Reshaping a nanobody against a PglD domain protein

A phenylalanine sits in a loop of the target, the lone aromatic residue in a site crowded with arginines and acids. The target is a PglD N-terminal domain-containing protein from an unclassified Sphingopyxis, and the binder is a nanobody of 113 residues.

Target sequence: MRHIIFGNGGHGREVADMLRRRLAASETICFATDGGGGAMFDLPVLDSAELGPDDTIYIAVGSGSAREEIERRLVTMGCRIGSMIASTALVSPFATLGEGALVSDFTMINAAAVVGRQFQCNMYAYVAHDCRIGDFVTFAPAACCNGGVEIGDHAYIGSGALIRQNIRIGRGATVGMGAVVVSDVPDFATVVGNPAGPMRPSCSHG

Starting nanobody: DVQLVESGGGLVQPGGSLRLSCAASESIANSYYWAWYRQGPGEQRELVAVISRSGIADYADSVKGRFTISRDNAKNMVYLLMSNLRPEDTAVYYCNRVQRDPWGQGTQVTVSS

Backbone model:
């Protein structure tokens, strides 16, 4: 069985490092990209067209919608979907975590949290108690999600963002880097700043 | 422990149609993907169709345009509509949550002239 990191950029390199610390030395790790070619860390970079039923895939792509498209294609090819939980991550035994998770170093997923498919939790980020996180959600580094927060599918939580307890972040929403979110965020909205609010439109009527 | 029951297979002439059904003992809404696989004599099980929770479907090249996967969360059923069947479609067909134990017994589809 091969362990395949889809994407050989910066996130892919981090996933390779964390995955190597978890896997037995006898287990095979490769990268894959569309088209393939070359090597990364002396590991092969395979063409994604070569993947199949004996491959377990870790999708190191930050966009939730891109991860979903890639996952669906690879599942159709018969690939298996794996989760990478770094050795330094603390995941409560009372939390639920969907398939395809990438949970990086020094993260926490706390008690009674329910987290969907293909969650990415980058270094130093956390999910507090009783949160409900949708599918294909991305936490950039140091994102802080406080207790009882709901986050819809495909939402992106920017680096160092702070989300107040018991609010709702809509599906497809984007929370900007360093934003301090103190009220609900509508579906597909982008919020920035402290306190976080809608990005100003640049439209003109005159 | 999920139990899966496939049905709707049978003997059909080339060009014919069949509708396969999959009943699950738990809610199919709990799984993000549902898929149909097939296994011919002496062959490995291969994926033929997959459908996401949101209803987006993908197909193996060999069946595109002829097969349609669907899921009905209210009836707790997964379906495979097969049309324009060919002898090479002869196989045991299985539904699954994408390579997760357990598997059902499957339903035999035989396409012969």
């Amino acid at each position: 069985m091969r362990h395949i990191i889809f994407g050989n950029g910066g996130h892919g390199r981090e996933v390779a490092d964390m995955l190597r610390r978890r896997l037995a030395a006898s287990e095979t790790i490769c990268f894959a990209t569309d088209g393939g070619g070359g090597a990364m860390f002396d590991l092969p970079v395979l063409d994604s067209a070569e993947l199949g039923p004996d491959d377990t895939i870790y999708i190191a792509v930050g966009s939730g919608s891109a991860r979903e498209e890639i996952e669906r294609r690879l599942v159709t090819m018969g690939c298996r979907i794996g989760s990478m939980i770094a050795s330094t991550a603390l995941v409560s035994p009372f939390a639920t975590l969907g398939e395809g998770a990438l949970v990086s170093d020094f993260t926490m997923i706390n008690a009674a949290a329910v987290v969907g498919r293909q969650f990415q939790c980058n270094m130093y980020a956390y999910v507090a108690h009783d949160c409900r996180i949708g599918d294909f959600v991305t936490f950039a580094p140091a994102a802080c999600c406080n207790g009882g927060v709901e986050i819809g599918d495909h939402a992106y939580i920017g680096s160092g963002a702070l989300i107040r307890q018991n609010i709702r972040i809509g599906r497809g929403a984007t929370v900007g880097m360093g934003a301090v979110v103190v009220s609900d965020v509508p579906d597909f909205a982008t919020v920035v700043g402290n306190p976080a609010g809608p990005m100003r439109p640049s439209c003109s009527h005159g | 422990d999920v139990q899966l029951v496939e049905s709707g297979g049978g003997l059909v002439q080339p060009g014919g149609s069949l509708r396969l059904s999959c009943a699950a003992s738990e809610s199919i809404a709990n799984s993000y993907y549902w898929a149909w696989y097939r296994q011919g004599p002496g062959e490995q099980r291969e994926l033929v169709a997959v459908i996401s929770r949101s209803g987006i479907a993908d197909y193996a090249d060999s069946v595109k345009g002829r097969f349609t996967i669907s899921r009905d969360n209210a009836k707790n059923m997964v379906y495979l509509l097969m049309s324009n069947l060919r002898p090479e479609d002869t196989a045991v067909y299985y539904c699954n949550r994408v390579q997760r134990d357990p598997w059902g017994q499957g339903t035999q589809v035989t396409v012969s002239s």

Structures and outcomes here were all computed, so each verdict on binding is a prediction from a modeled interface, never a measurement. Residues are numbered sequentially along each chain, without an antibody numbering scheme.

That phenylalanine is F136. In the starting model, the nanobody's Y32 in CDR1 rested against it and the target's R117 and D135, and hydrogen-bonded to the target's E68. The neighboring Y33 hydrogen-bonded to the target's E71. CDR2 and framework residue L47 lay along the target helix carrying R72 and T76, while CDR3 reached the target's V75, G78 and R80. Each mutant was made from the best design so far, the incumbent, and compared with it.

D58Q scored below the starting design. In CDR2, D58 had lain against the target's R72 and T76 and formed a salt bridge with R72. Glutamine is longer and uncharged, and either difference may have mattered, but the mutant had no reliable pose to inspect.

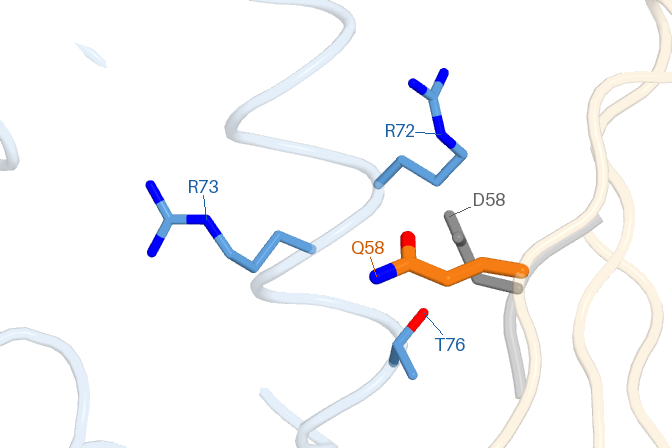
D58Q near the target's R72, R73 and T76, with the old side chain gray, the new one orange and target residues blue. Throughout, dashed lines are the polar contacts of just the one model drawn; a bond that most other predictions lack is treated as absent in the text.

With R100K, predicted binding was stronger, and the mutant became the incumbent. This CDR3 arginine had only grazed the target's E99, whereas lysine settled against it and made a salt bridge. Both are positive, so the gain probably came from how the smaller, flexible lysine placed its charge.

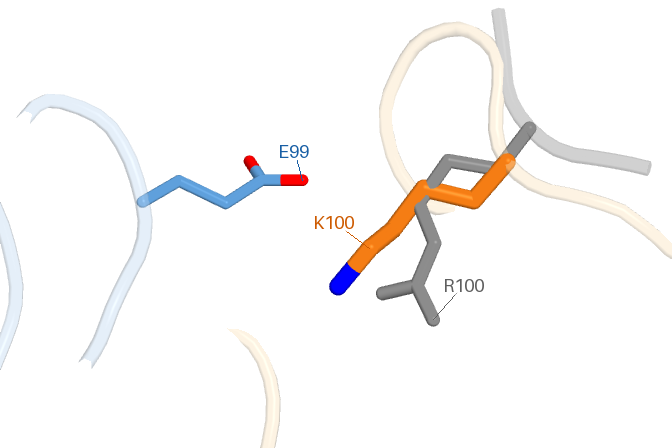
R100K beside the target's E99.

Y32V scored far below the incumbent, and the model could no longer place the nanobody with confidence. Valine has neither the hydroxyl that bonded to the target's E68 nor the broad ring that covered R117, D135 and F136.

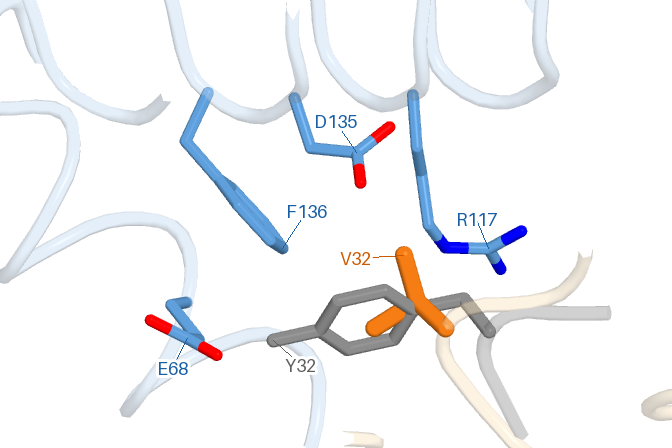
Y32V with the target's E68, R117, D135 and F136.

Predicted binding was much weaker for D58I. Aspartate's salt bridge to the target's R72 was no longer possible, and no dependable pose emerged. A branched, greasy side chain may be an awkward neighbor for that arginine and the polar T76.

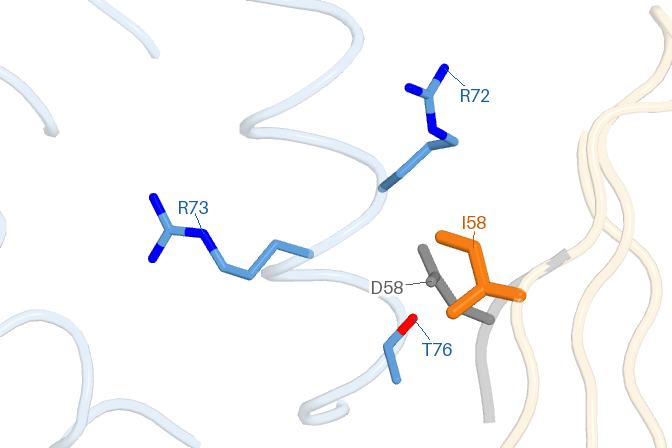
D58I near the target's R72, R73 and T76.

Y32R also fell far below the incumbent, with its placement uncertain. Arginine might seem a match for the target's E68 and D135, but tyrosine had also lain against R117, which would be expected to repel a positive charge.

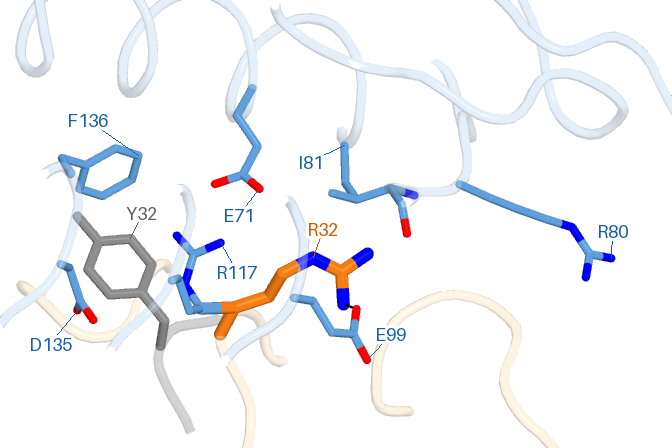
Y32R among the target's E71, R80, I81, E99, R117, D135 and F136.

For Y32K, predicted binding was again much weaker, and the pose was unresolved. Lysine had suited position 100, but here it replaced a rigid ring lying on the target's R117 and F136. A thin, mobile chain is probably a poor substitute for that flat surface.

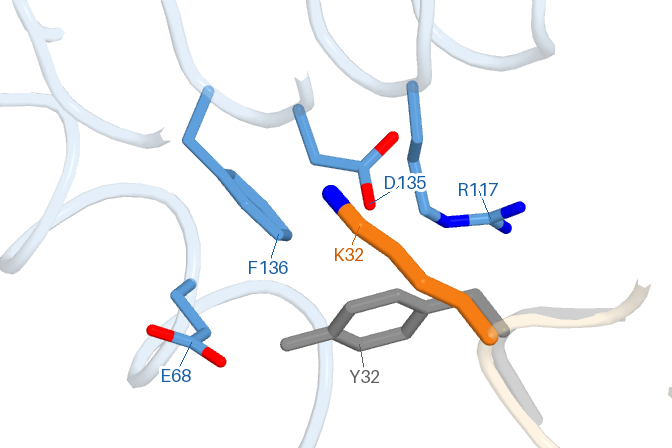
Y32K, overlaid on the earlier pose, with the target's E68, R117, D135 and F136.

Y32M+S54M+Q99E scored far below the incumbent and gave no trustworthy pose. Besides removing the tyrosine, it enlarged a CDR2 serine that had just brushed the target's E68. It also put a charge on the CDR3 glutamine that had hydrogen-bonded to the target's R80 and G78 backbone. The three effects could not be separated.

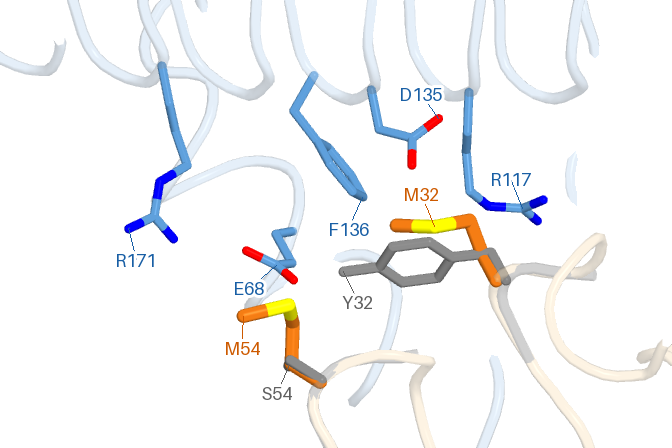
Y32M and S54M, overlaid on the earlier pose, with the target's E68, R117, D135, F136 and R171.

Y32I left predicted binding much weaker, without a settled pose. Isoleucine is larger than valine but still cannot offer the target's E68 a side-chain hydrogen bond. Hydrophobicity alone was apparently not enough beside F136.

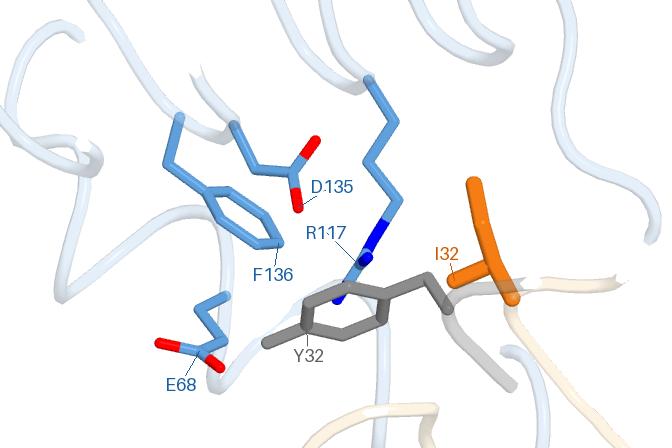
Y32I with the target's E68, R117, D135 and F136.

V50A scored far below the incumbent. This CDR2 valine had nestled against the target's T76, and alanine takes away two of its carbons. The pose became uncertain, so a gap against the helix is only a plausible explanation.

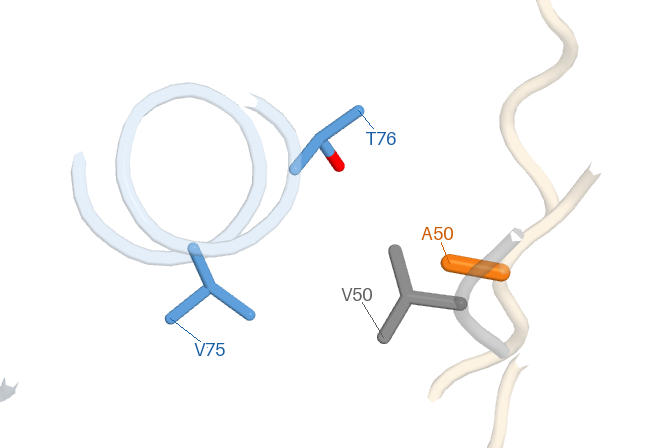
V50A facing the target's V75 and T76.

Predicted binding dropped steeply with Y33E, and no clear pose remained. In the incumbent, Y33 had touched the target's E71, R72, V75 and R117, hydrogen-bonding to E71 and the R72 backbone. Glutamate removed the ring and would probably bring a negative charge close to E71.

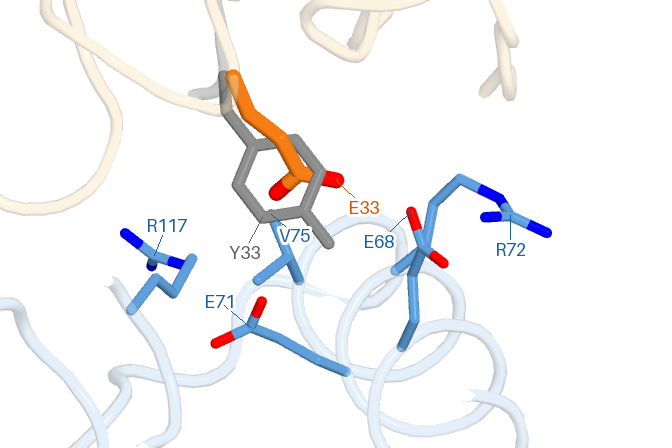
Y33E, overlaid on the earlier pose, with the target's E68, E71, R72, V75 and R117.

Y32K+D58I+Y59T came in far below the incumbent and could not be placed reliably. The first two substitutions had each done badly alone. The nanobody's Y59 had only skimmed the target's T76, and the effect of threonine there stayed unknown.

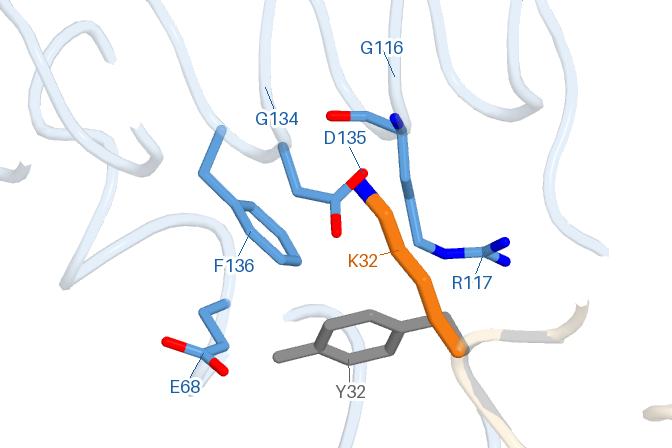
Y32K, overlaid on the earlier pose, with the target's E68, G116, R117, G134, D135 and F136.

Y32D+D58L+K100F had much weaker predicted binding and no firm pose. It removed the tyrosine ring together with the charges that had paired with the target's R72 and E99. Aspartate at 32 might also be repelled by the target's E68 and D135, though no single substitution could be blamed.

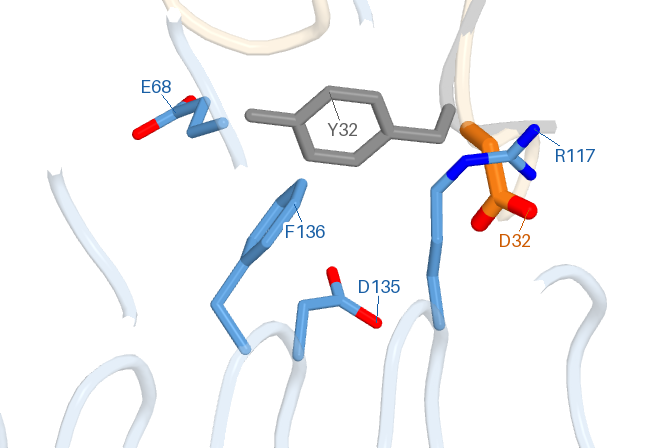
Y32D, overlaid on the earlier pose, with the target's E68, R117, D135 and F136.

Q99W scored above the incumbent and replaced it, joining R100K. Tryptophan gave up glutamine's hydrogen bond to the target's R80, but still lay against that residue and bonded to the G78 backbone. The nanobody's Y33 also gained contact with the target's I81. An indole offers both a hydrogen-bond donor and a wide face, which probably suited this spot beside an arginine.

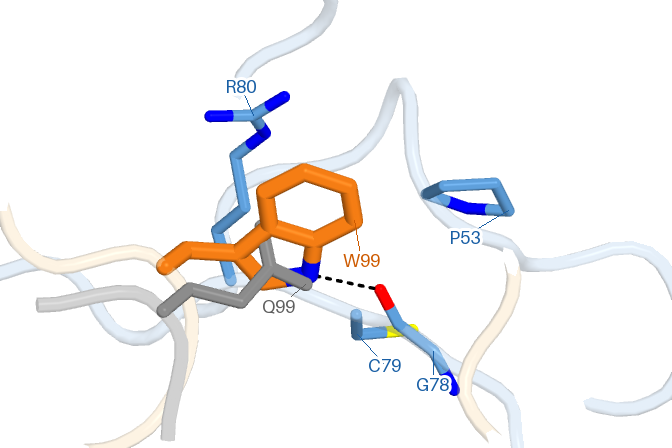
Q99W with the target's P53, G78, C79 and R80.

W99N weakened predicted binding. Asparagine hardly reached the target's R80 and lost the bond to G78, presumably because it is too short. Elsewhere, Y33 lost contact with the target's I81, and K100 no longer rested on the target's E99.

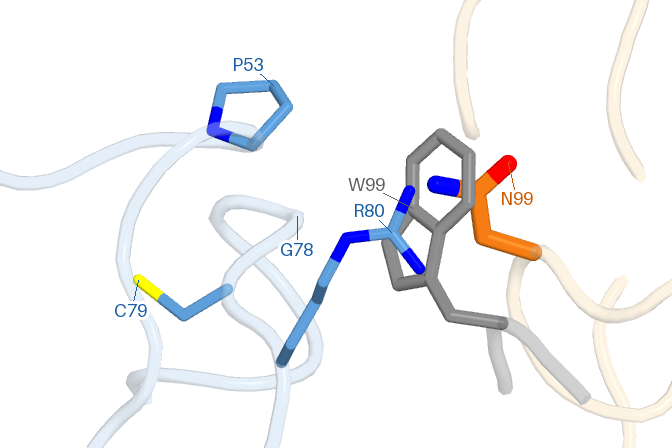
W99N with the target's P53, G78, C79 and R80.

S54D+D58S+K100I scored far below the incumbent, with no convincing pose. The nanobody's S54 had held no lasting contact, while D58 and K100 had formed salt bridges to the target's R72 and E99. Serine and isoleucine can make neither, but their separate costs could not be read from this mutant.

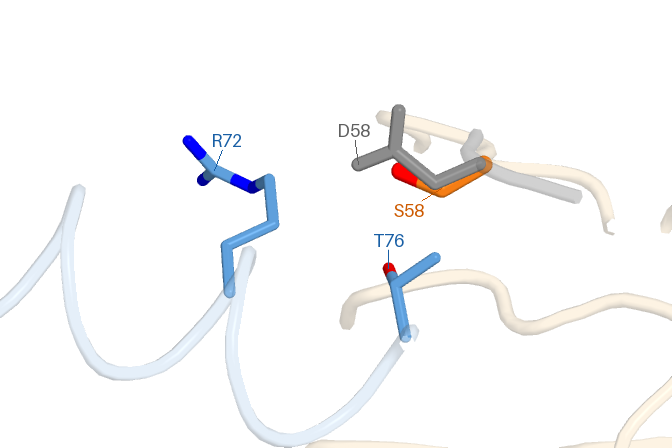
D58S beside the target's R72 and T76.

With W99H, predicted binding was weaker. Histidine kept both the bond to the target's G78 backbone and the contact with R80, so its own contacts did not explain the drop. As with asparagine, Y33 slipped off the target's I81 and K100 off E99, hinting that the larger ring helped seat the surrounding interface.

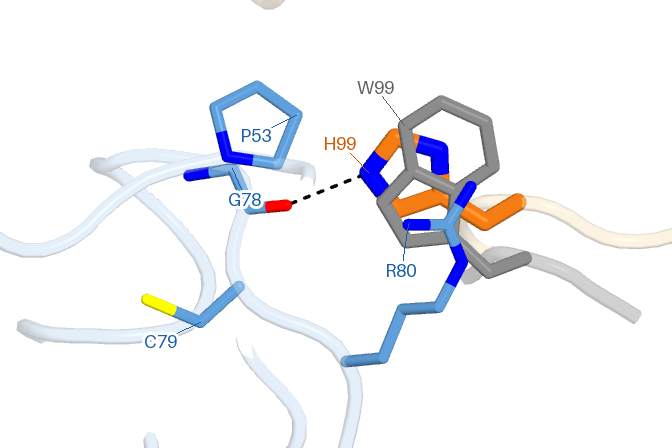
W99H with the target's P53, G78, C79 and R80.

R53K+S54D+D58S scored above the incumbent, and all three substitutions were carried forward. Lysine at 53 preserved arginine's salt bridge to the target's D135. Serine at 58 let go of the target's R72 but stayed on T76, and V50 gained contact with the target's V75. The new aspartate at 54 sat near the target's E68, a like charge, so the contacts did not readily explain the gain.

The result did show that a salt bridge from position 58 was dispensable in this setting. The earlier mutant with S54D+D58S had carried K100I and lacked R53K, so the contrast could reflect either difference, or both.

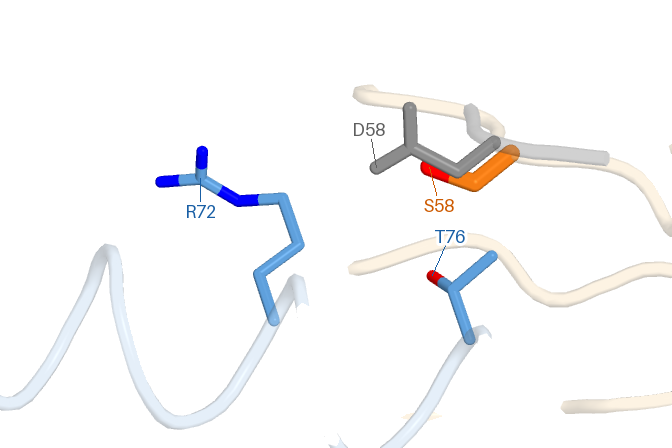
D58S with the target's R72 and T76.

S52A strengthened predicted binding and became the incumbent. The CDR2 serine had no persistent target contact, and alanine only brushed the target's R72, but the contacts around that arginine changed. It lost touch with the nanobody's I56 and gained a hydrogen bond from Y32, contact with Y33 and a salt bridge with D54. Removing the hydroxyl seems to have acted indirectly, letting R72 settle among these partners.

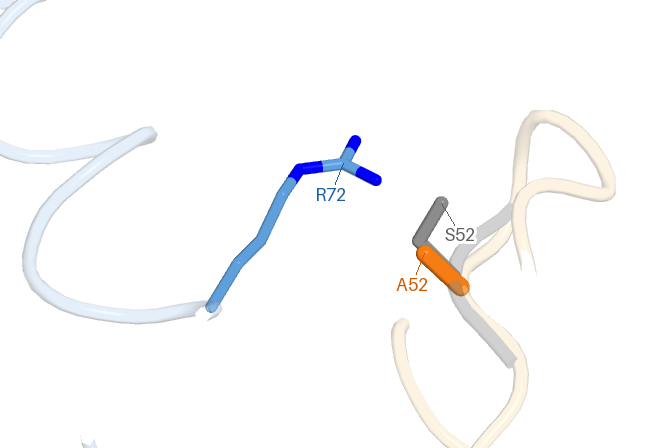
S52A beside the target's R72.

That mutant was the best design overall, carrying S52A+R53K+S54D+D58S+Q99W+R100K. It scored far above the start, and its interface was predicted with confidence.

Final nanobody: DVQLVESGGGLVQPGGSLRLSCAASESIANSYYWAWYRQGPGEQRELVAVIAKDGIASYADSVKGRFTISRDNAKNMVYLLMSNLRPEDTAVYYCNRVWKDPWGQGTQVTVSS

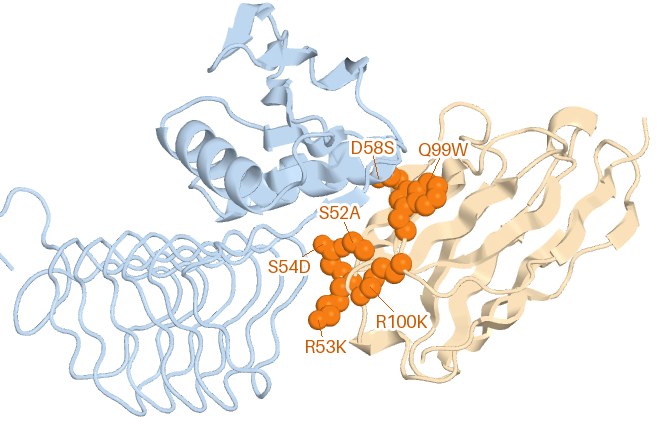
The final complex, with the target pale blue, the nanobody pale orange and side chains that differ from the start as orange spheres.

For this target, the predictions favored tyrosines at nanobody positions 32 and 33, whose rings covered the target's R117, F136 and helix while bonding to E68, E71 and R72. They favored valine over alanine at 50, which with L47 and V98 covered the target's V75 and T76. In CDR3, they preferred a large aromatic donor at 99, lying on the target's P53 and R80 and bonding to G78, and lysine at 100 for the target's E99. Around the target's R72, the favored combination was small residues at 52 and 58 with aspartate at 54, despite its closeness to E68. Lysine at 53 came with that combination but had no steady contact in the final model.

The predictions argued against aliphatic or charged replacements at 32, an acid at 33, glutamine or isoleucine at 58, and smaller side chains in place of the valine at 50 or the tryptophan at 99.